# Changing an antibody Fv against a TOBE domain protein

Target, a bacterial TOBE domain protein: MKLSARNILAGKVTAVETGNVTTHVKIDIGGTVVTASITNEAAADLALKVGDEACAIIKASDVIVGKN

Starting Fv, numbered sequentially along each chain: VH: QVQLVESGGGVVRPGRSLRLSCAASGFTFSNYAMNWVRQAPGKGLEWVAYINYDGSNKYYRDSVKGRFTISRDDSKNTLYLQMNSLRTEDTAVYYCARDLLEILDPDFDLIGMGVWGLGTTVTVSS VL: DIVMTQSPLSLSVTPGEPASISCRSSQSLQEPGSVALLDWYLQKPGHSPQLLIYLVSLRYSGVPDRFSGSGSGTEYTLKISRVEAEDVGVYYCMQSYEVPPTFGQGTKLEIK

Predicted starting complex, target first:
Amino acid sequence: MKLSARNILAGKVTAVETGNVTTHVKIDIGGTVVTASITNEAAADLALKVGDEACAIIKASDVIVGKN
Amino acid sequence: QVQLVESGGGVVRPGRSLRLSCAASGFTFSNYAMNWVRQAPGKGLEWVAYINYDGSNKYYRDSVKGRFTISRDDSKNTLYLQMNSLRTEDTAVYYCARDLLEILDPDFDLIGMGVWGLGTTVTVSS
Amino acid sequence: DIVMTQSPLSLSVTPGEPASISCRSSQSLQEPGSVALLDWYLQKPGHSPQLLIYLVSLRYSGVPDRFSGSGSGTEYTLKISRVEAEDVGVYYCMQSYEVPPTFGQGTKLEIK
């Protein structure tokens, strides 16, 4: 059985925006920016800061395909 | 301070049972998957079992499947390993380990074990 | 099960010199276009293991930048740019691409 999170996309952190409960993290994955929402606890545990190398980790089943 | 403390190890004869506990503190226990990893004397690391964040899915190495049961009690911030029908080859230091990432996912998604306990020693001998 | 093979199994390094540890897997640890599921751990003498690197190259919090990881497919490398006395211990790679997660056999690093 393989890991279910099949899209692990390397990038750099471009923003860390701490709210009351959650932190919004923006990751540039090669010209496209992905936004994540994680708990303040998780963000502190990872010691995230702008410029850090990071990965956006996305389950295949959460990707929605649209077409004209 | 994020901390894991194992207990319940001991010396037992083959065929007996032990229950290991891992007390968690300093983080939101219910948000993390947990693991047991063991190390036989003078040997390398060996993954034993995994339980996802809400306890809905459990995974085991083949050699312990049917004998060991991983479980969690989120109200007590405690991870457990029930070890039945113990064998001499189960002799090891047992570590509990927390996944690095907060993944609220029913599936197996282990992407690093960032927090480890000090271990508890299990010796199975006649 | 995915077999993880480390080399060398033992390494003796003069302080201040670089060290390199290789890890080879019996099959690919990644989907095409995705980062591989490969970690590095250090177990110092008398201590429990500690995470150094996850997702091939990401340093865990508090790990010095003299540690770096690289690789893809079936071949991975941990490098220490300048070995210090505190780096002694046994280094393990681990894959978590498939169940069961499996460790390499370990590489013992010593100061000569």
């Amino acid at each position: 059985m393989k890991l279910s999170a099949r899209n692990i996309l390397a990038g750099k952190v471009t923003a860390v925006e701490t709210g009351n409960v959650t932190t919004h993290v923006k990751i540039d994955i090669g010209g496209t920016v992905v936004t994540a929402s994680i708990t303040n606890e998780a963000a502190a545990d990872l010691a995230l800061k702008v410029g850090d190398e990071a990965c956006a980790i996305i389950k295949a089943s959460d990707v929605i395909v649209g077409k004209n | 301070q994020v901390q894991l403390v194992e207990s319940g190890g001991g010396v037992v004869r083959p065929g007996r049972s032990l229950r290991l506990s891992c007390a968690a503190s300093g983080f939101t226990f219910s948000n993390y998957a947990m693991n047991w990893v063991r190390q036989a004397p003078g040997k390398g690391l060996e993954w034993v079992a995994y339980i996802n964040y809400d306890g809905s899915n459990k995974y085991y190495r083949d050699s312990v499947k049917g004998r060991f049961t991983i479980s969690r009690d989120d109200s007590k911030n405690t991870l457990y390993l029930q070890m039945n029908s113990l064998r001499t080859e189960d002799t090891a230091v047992y570590y509990c380990a927390r996944d690095l990432l907060e993944i609220l996912d029913p599936d197996f998604d282990l992407i690093g074990m960032g927090v480890w306990g000090l271990g508890t020693t299990v010796t199975v001998s006649s | 099960d995915i077999v993880m093979t480390q080399s060398p199994l033992s390494l003796s390094v003069t302080p201040g010199e670089p060290a390199s540890i290789s890890c080879r897997s019996s099959q690919s640890l990644q989907e095409p276009g995705s980062v591989a599921l490969l970690d590095w751990y250090l177990q110092k003498p008398g201590h429990s293991p500690q995470l150094l690197i996850y997702l091939v190259s990401l340093r865990y919090s508090g790990v010095p930048d003299r540690f770096s990881g690289s690789g893809s497919g079936t071949e991975y490398t941990l490098k220490i740019s300048r070995v210090e006395a505190e780096d002694v211990g046994v280094y393990y790679c681990m894959q978590s691409y498939e169940v069961p997660p499996t460790f390499g056999q370990g590489t013992k690093l010593e100061i000569k």

All structures and outcomes here are computed, and none has been confirmed by experiment.

## Candidate 1: heavy Y32R/F108L

Problem: What consequence does heavy Y32R/F108L have for binding?

Solution: Predicted binding becomes stronger. Heavy Tyr32 only grazes target Glu41 and Ala42, whereas the positive Arg32 forms a salt bridge with target Asp45. Heavy Leu108 rests against target Leu3, which Phe108 hardly reaches. Light Ser61 also gains a hydrogen bond to the target Asp45 backbone, while heavy Asp109 loses its bonds to target Ser4 and Ala5. Either change could be responsible, and both enter the baseline.

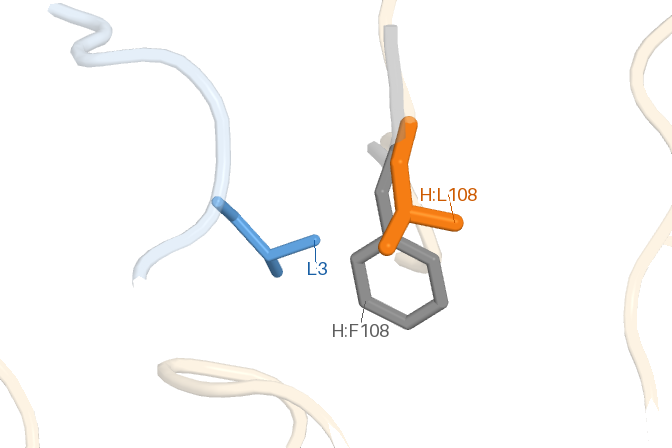
Heavy F108L beside target Leu3, with the old side chain gray, the new one orange and the target blue. Dashes in these pictures mark polar contacts in a single prediction; some don't hold up in repeat predictions, and the text doesn't count them.

## Candidate 2: heavy R32Y/L110I, light S34Q

Problem: Is heavy R32Y/L110I with light S34Q likely to harm binding?

Solution: Yes, it is predicted to be harmful. Restoring heavy Tyr32 removes the salt bridge to target Asp45, a plausible cost. Heavy Ile110 brushes target Arg6, where Leu110 has no lasting contact. Light Gln34 keeps serine's hydrogen bond to the target Ile8 backbone and adds one to target Asn7. The baseline stays.

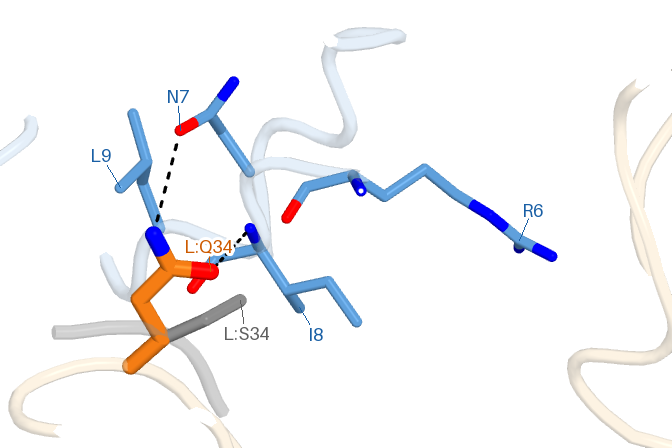
Light S34Q with target Arg6, Asn7, Ile8 and Leu9.

## Candidate 3: light L37V/E98D

Problem: Does binding rise after light L37V/E98D?

Solution: No, predicted binding stays about flat. Both side chains shorten, loosening light residue 37 from target Ile8 and light residue 98 from target Lys2. These contacts seem to tolerate some slack, but neither change is kept.

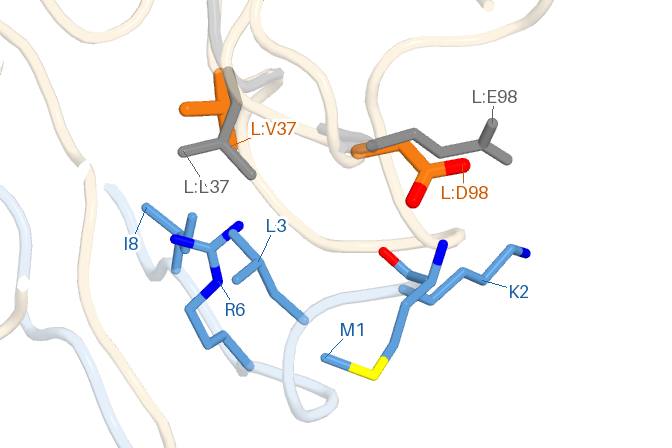
Light L37V/E98D with target Met1, Lys2, Leu3, Arg6 and Ile8.

## Candidate 4: light S34G

Problem: Does light S34G improve binding, or is it a liability?

Solution: It is a predicted liability. Glycine lacks the hydroxyl with which light Ser34, in CDR-L1, bonds to the target Ile8 backbone. That loss probably outweighs a regained hydrogen bond between heavy Asp109 and target Ser4. The serine stays.

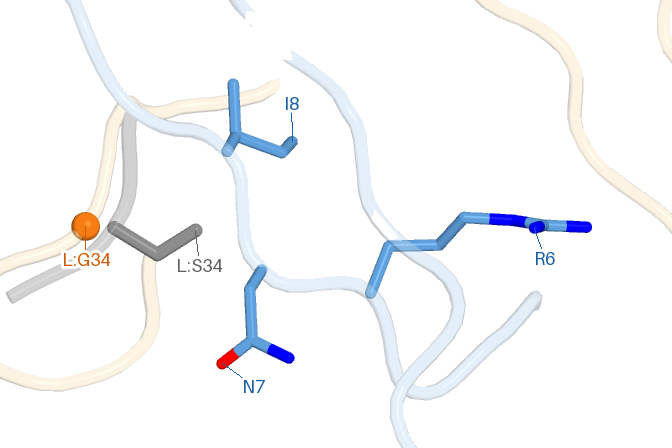
Light S34G with target Arg6, Asn7 and Ile8.

## Candidate 5: heavy E102K, light S34L

Problem: Say the binder carries heavy E102K and light S34L. Gain, loss or no real change?

Solution: A large predicted loss. Heavy Glu102, in CDR-H3, hydrogen-bonds to target Thr39, and lysine reverses its charge. Leucine removes the bonding hydroxyl of light Ser34. The candidate cannot be placed reliably on the target, so its contacts are unknown, and it is dropped.

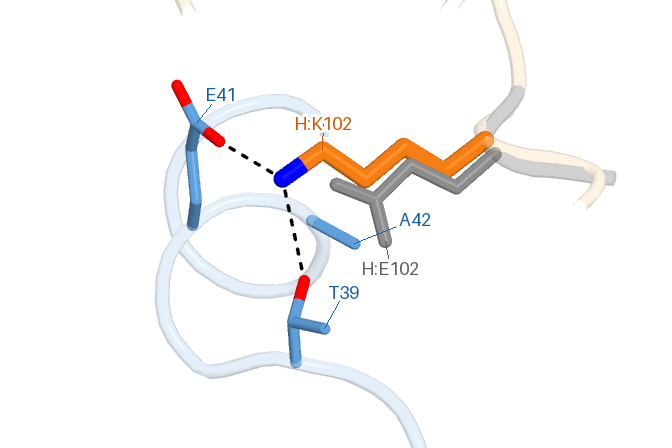
Heavy E102K with target Thr39, Glu41 and Ala42.

## Candidate 6: heavy E102F/D109Q

Problem: What does heavy E102F/D109Q do to binding?

Solution: Modelled binding becomes weaker. Heavy Phe102 still meets target Ala42 but cannot hydrogen-bond to target Thr39. Neutral heavy Gln109 gives up aspartate's salt bridge to target Arg6, and light Ser61 loses its backbone bond. The two changes cannot be judged separately, and neither is kept.

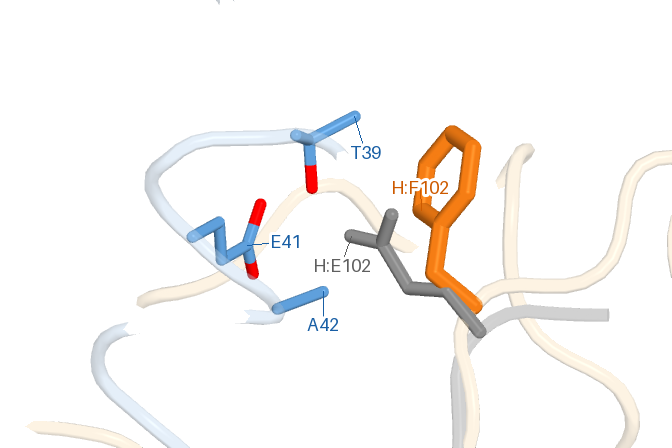
Heavy E102F with target Thr39, Glu41 and Ala42.

## Candidate 7: heavy R32Y, light L37Q

Problem: Is heavy R32Y with light L37Q likely to be harmful?

Solution: Yes, binding is expected to suffer. Light Gln37 lies against target Ile8 as leucine does, though a polar amide is a less natural partner. Target Asp45 loses both its salt bridge with heavy Arg32 and its bond from light Ser61, which may be the greater cost. The baseline holds.

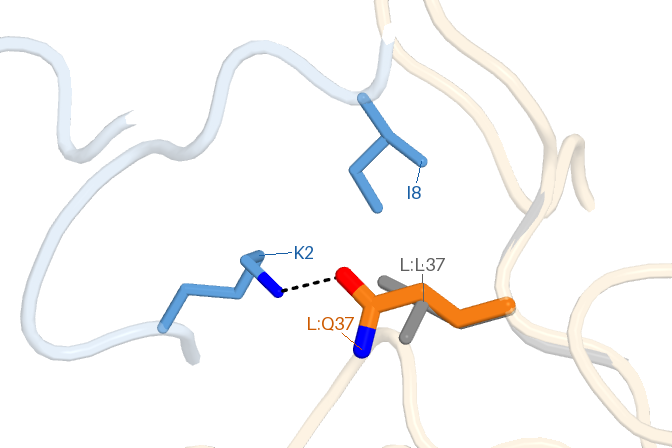
Light L37Q with target Lys2 and Ile8.

## Candidate 8: light L58G

Problem: Does binding rise after light L58G?

Solution: No, predicted binding falls. Light Leu58, in CDR-L2, covers target Glu53 and Ala54 on a strand, and glycine has no side chain to do so. The light Ser61 bond also disappears. Bulk seems useful here, and leucine stays.

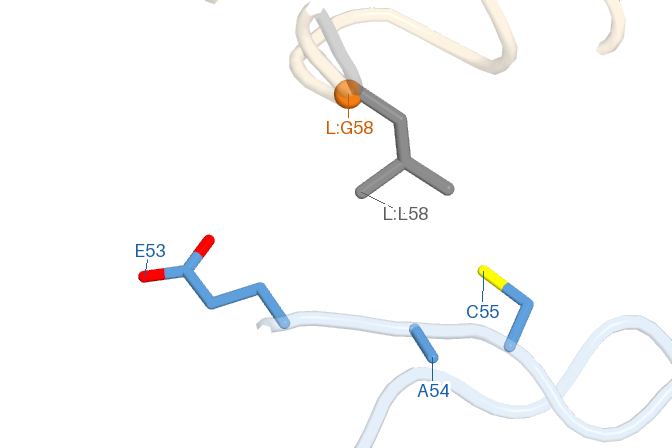
Light L58G with target Glu53, Ala54 and Cys55.

## Candidate 9: heavy N31H, light S34E/L55V

Problem: Is heavy N31H with light S34E/L55V an improvement or a liability?

Solution: A large predicted liability. Light Glu34 leans on target Asn7 but lacks serine's bond to target Ile8. Light Val55 scarcely reaches target Ile8 and Cys55, which the longer leucine presses against. Heavy His31 loses only a faint contact with target Thr39, so the light changes are the likelier causes. None is kept.

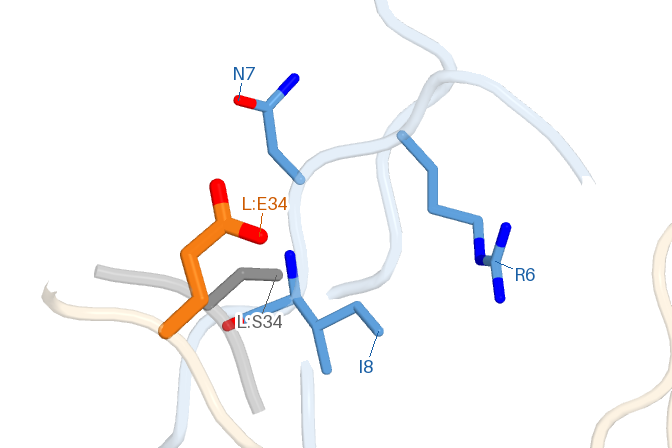
Light S34E with target Arg6, Asn7 and Ile8.

## Candidate 10: light G33I

Problem: Say light G33I is introduced. Gain, loss or no real change?

Solution: A computed loss. Light Gly33 skims target Ile8 and Leu9, and isoleucine skims only the former, so the contacts explain little. A branched side chain may fit this loop less easily than flexible glycine, which stays.

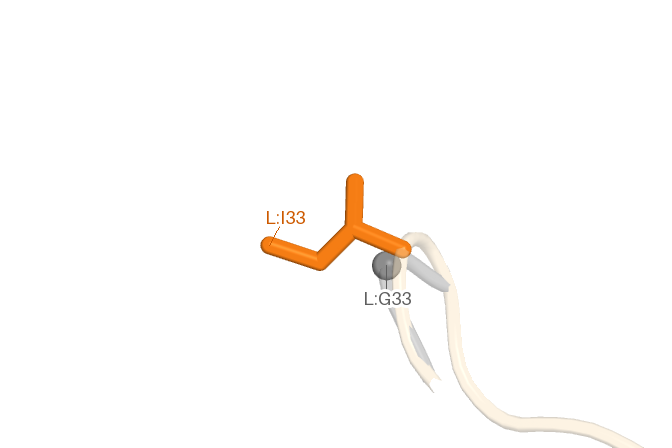
Light G33I, with no target residue near enough to draw.

## Candidate 11: heavy E102V, light S61V/Y97L

Problem: What consequence does heavy E102V with light S61V/Y97L have?

Solution: Predicted binding weakens. Heavy Val102 loses the bond to target Thr39. Light Val61 trades serine's backbone bond for packing against target Leu46 and Ala47. Light Leu97 keeps a backbone bond to target Leu3 but lacks tyrosine's contact with target Lys2. Any of these could matter, and the baseline stands.

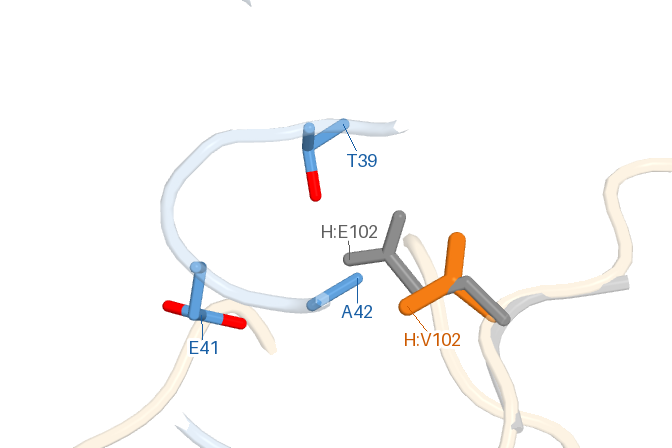
Heavy E102V with target Thr39, Glu41 and Ala42.

## Candidate 12: heavy R32N/E102Y

Problem: Is heavy R32N/E102Y likely to harm binding?

Solution: Yes, harm is predicted. Short, neutral heavy Asn32 cannot replace arginine's salt bridge to target Asp45. Heavy Tyr102 spreads over target Thr39, Glu41 and Ala42 without glutamate's hydrogen bond. The added packing apparently does not repay the lost polar contacts, and both changes are dropped.

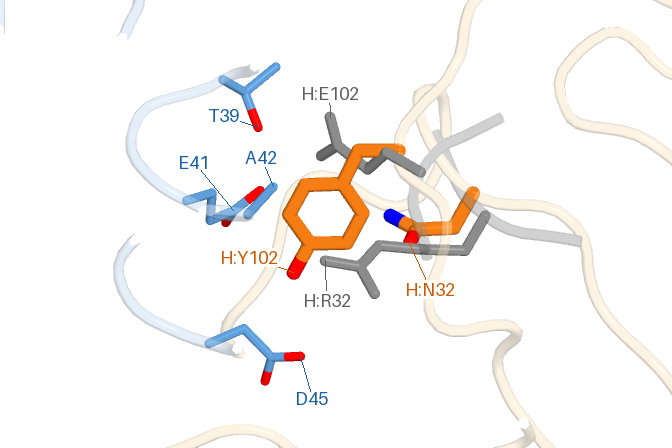
Heavy R32N/E102Y with target Thr39, Glu41, Ala42 and Asp45.

## Candidate 13: heavy T28N/D105Y, light L58F

Problem: Does binding rise after heavy T28N/D105Y with light L58F?

Solution: No, predicted binding falls sharply. Heavy Asn28 keeps the backbone bond to target Glu41 but loses threonine's side-chain bond. Heavy Tyr105 exchanges a salt bridge with target Arg6 for contacts with target Lys59 and Asp62. Light Phe58 extends leucine's packing to target Cys55. The polar losses may be responsible, though no change is isolated. None is kept.

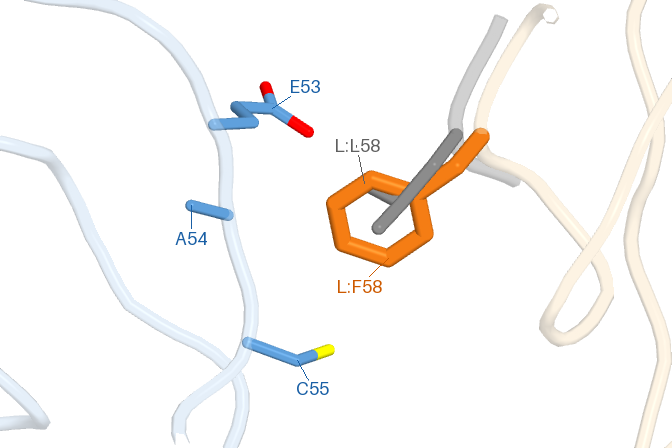
Light L58F with target Glu53, Ala54 and Cys55.

## Candidate 14: light S34R/S61G

Problem: Does light S34R/S61G improve binding, or is it a liability?

Solution: It is modelled as a large liability. Both serines lose their hydrogen bonds to the target backbone, at Ile8 and Asp45. Light Arg34 lies against target Leu9 instead, and light Gly61 makes no lasting contact. Small hydroxyl side chains seem to suit these sites, and both remain.

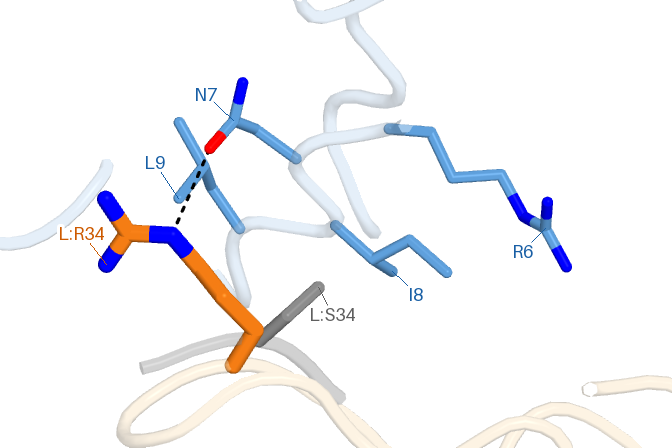
Light S34R with target Arg6, Asn7, Ile8 and Leu9.

## Candidate 15: heavy E102L

Problem: Say the binder carries heavy E102L. Gain, loss or no real change?

Solution: A predicted loss. Heavy Leu102 touches target Ala42 but cannot bond to target Thr39. Light Ser61 loses its bond too, while heavy Arg32 gains a salt bridge to target Glu41. This lone change suggests that glutamate's hydrogen bond is worth having even near the like charge of target Glu41. The baseline stays.

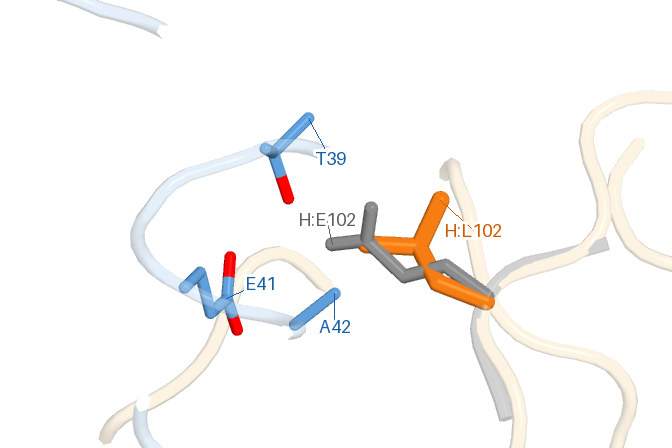
Heavy E102L with target Thr39, Glu41 and Ala42.

## Candidate 16: heavy D109S

Problem: What consequence does heavy D109S have for binding?

Solution: Predicted binding becomes stronger. Heavy Ser109 gives up the salt bridge to target Arg6 and only grazes target Leu3 and Ser4, and heavy Asp107 loses its bridge to target Lys59. However, heavy Tyr59 now meets target Leu3, and heavy Leu110 meets target Ile57. A small neutral residue may let CDR-H3 settle into better hydrophobic packing. The change joins the baseline.

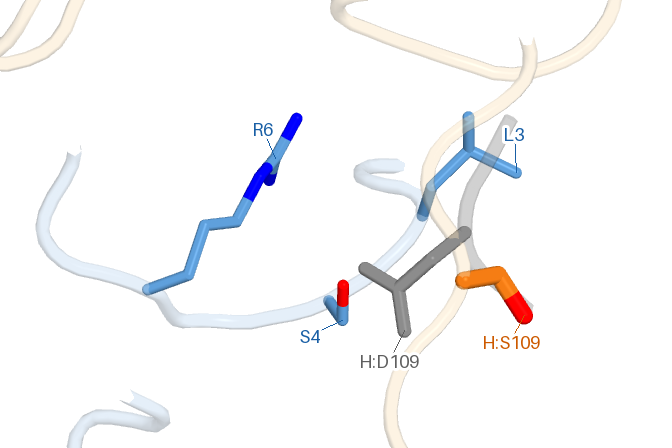
Heavy D109S with target Leu3, Ser4 and Arg6.

## Candidate 17: heavy A33G/Y53N/G112I

Problem: Is heavy A33G/Y53N/G112I likely to be harmful?

Solution: No, it is predicted to be beneficial. These positions, one in each heavy CDR, make no consistent target contact before or after, so contacts do not explain the result. An effect on loop shape is possible. All three changes enter the baseline together.

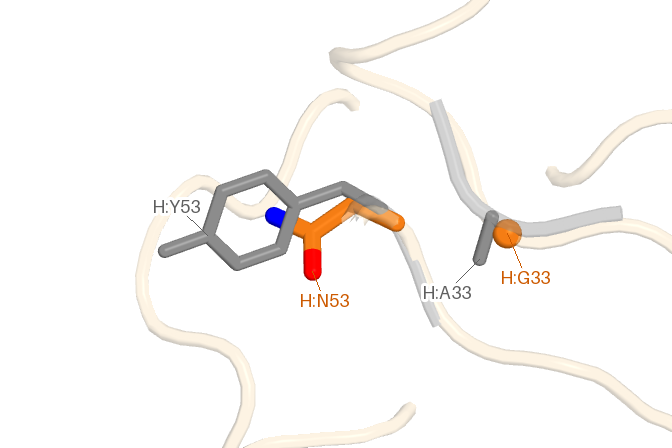
Heavy A33G/Y53N, with no target residue near enough to draw.

## Candidate 18: heavy I111L

Problem: Does binding rise after heavy I111L?

Solution: No, computed binding stays about level. Heavy Leu111 touches target Leu3 more lightly than isoleucine does. Light Tyr97 gains a backbone hydrogen bond to target Arg6, while light Val99 loses packing against target Met1. These shifts may cancel out, and isoleucine stays.

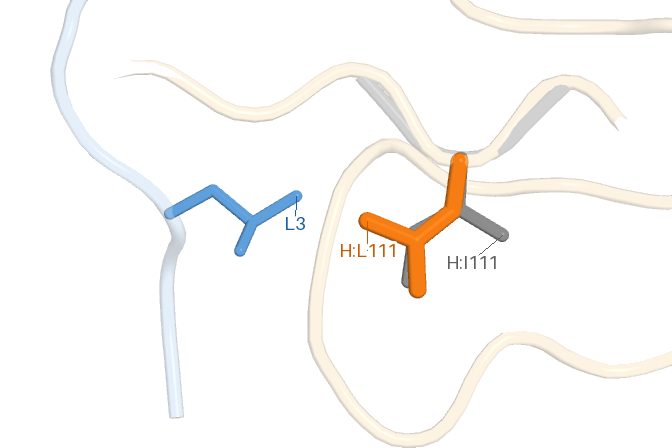
Heavy I111L with target Leu3.

## The resulting design

Candidate 17 is the best overall. It carries heavy Y32R/A33G/Y53N/F108L/D109S/G112I with the original light chain, and is predicted to bind far better than the start, with a confidently modelled interface.

Its sequence: VH: QVQLVESGGGVVRPGRSLRLSCAASGFTFSNRGMNWVRQAPGKGLEWVAYINNDGSNKYYRDSVKGRFTISRDDSKNTLYLQMNSLRTEDTAVYYCARDLLEILDPDLSLIIMGVWGLGTTVTVSS VL: DIVMTQSPLSLSVTPGEPASISCRSSQSLQEPGSVALLDWYLQKPGHSPQLLIYLVSLRYSGVPDRFSGSGSGTEYTLKISRVEAEDVGVYYCMQSYEVPPTFGQGTKLEIK

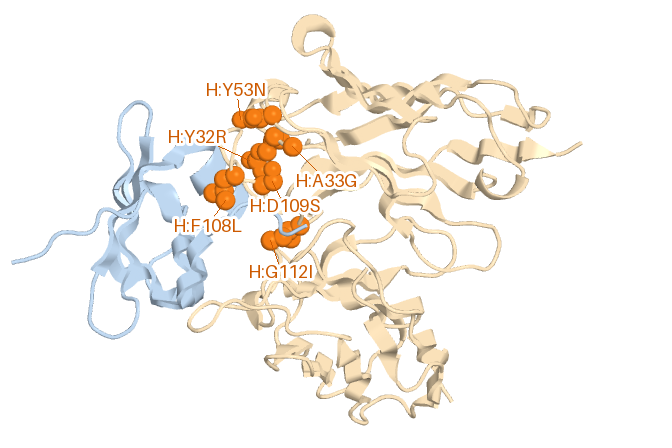
The final complex, with the target pale blue, the binder pale orange and the changed side chains as orange spheres.

## What this target wants from a binder

Around the target's acidic helix, the predictions favor charged and polar partners: heavy Arg32 and Arg98 for target Asp45, heavy Thr28 for target Glu41, and heavy Glu102 for nearby target Thr39. They also favor a small hydroxyl at light 34 for the target Ile8 backbone.

Elsewhere they mostly favor hydrophobic side chains. Heavy Leu100 and Leu101 cover target Leu46, heavy Tyr59 and Ile111 meet target Leu3, and heavy Leu110 reaches target Ile57. Light Val35, Leu37 and Leu55 surround target Ile8, and light Leu58 covers target Glu53 and Ala54. Light Glu31, Tyr97 and Val99 hold the target's N-terminus through a salt bridge, hydrogen bonds and packing.

The predictions argue against glycine at light 34 or 58, isoleucine at light 33 and a hydrophobic residue at heavy 102. Removing heavy Arg32 also looks costly, though it is only tried alongside other changes. Salt bridges are not always worth keeping: at heavy 109, the predictions prefer a small neutral serine.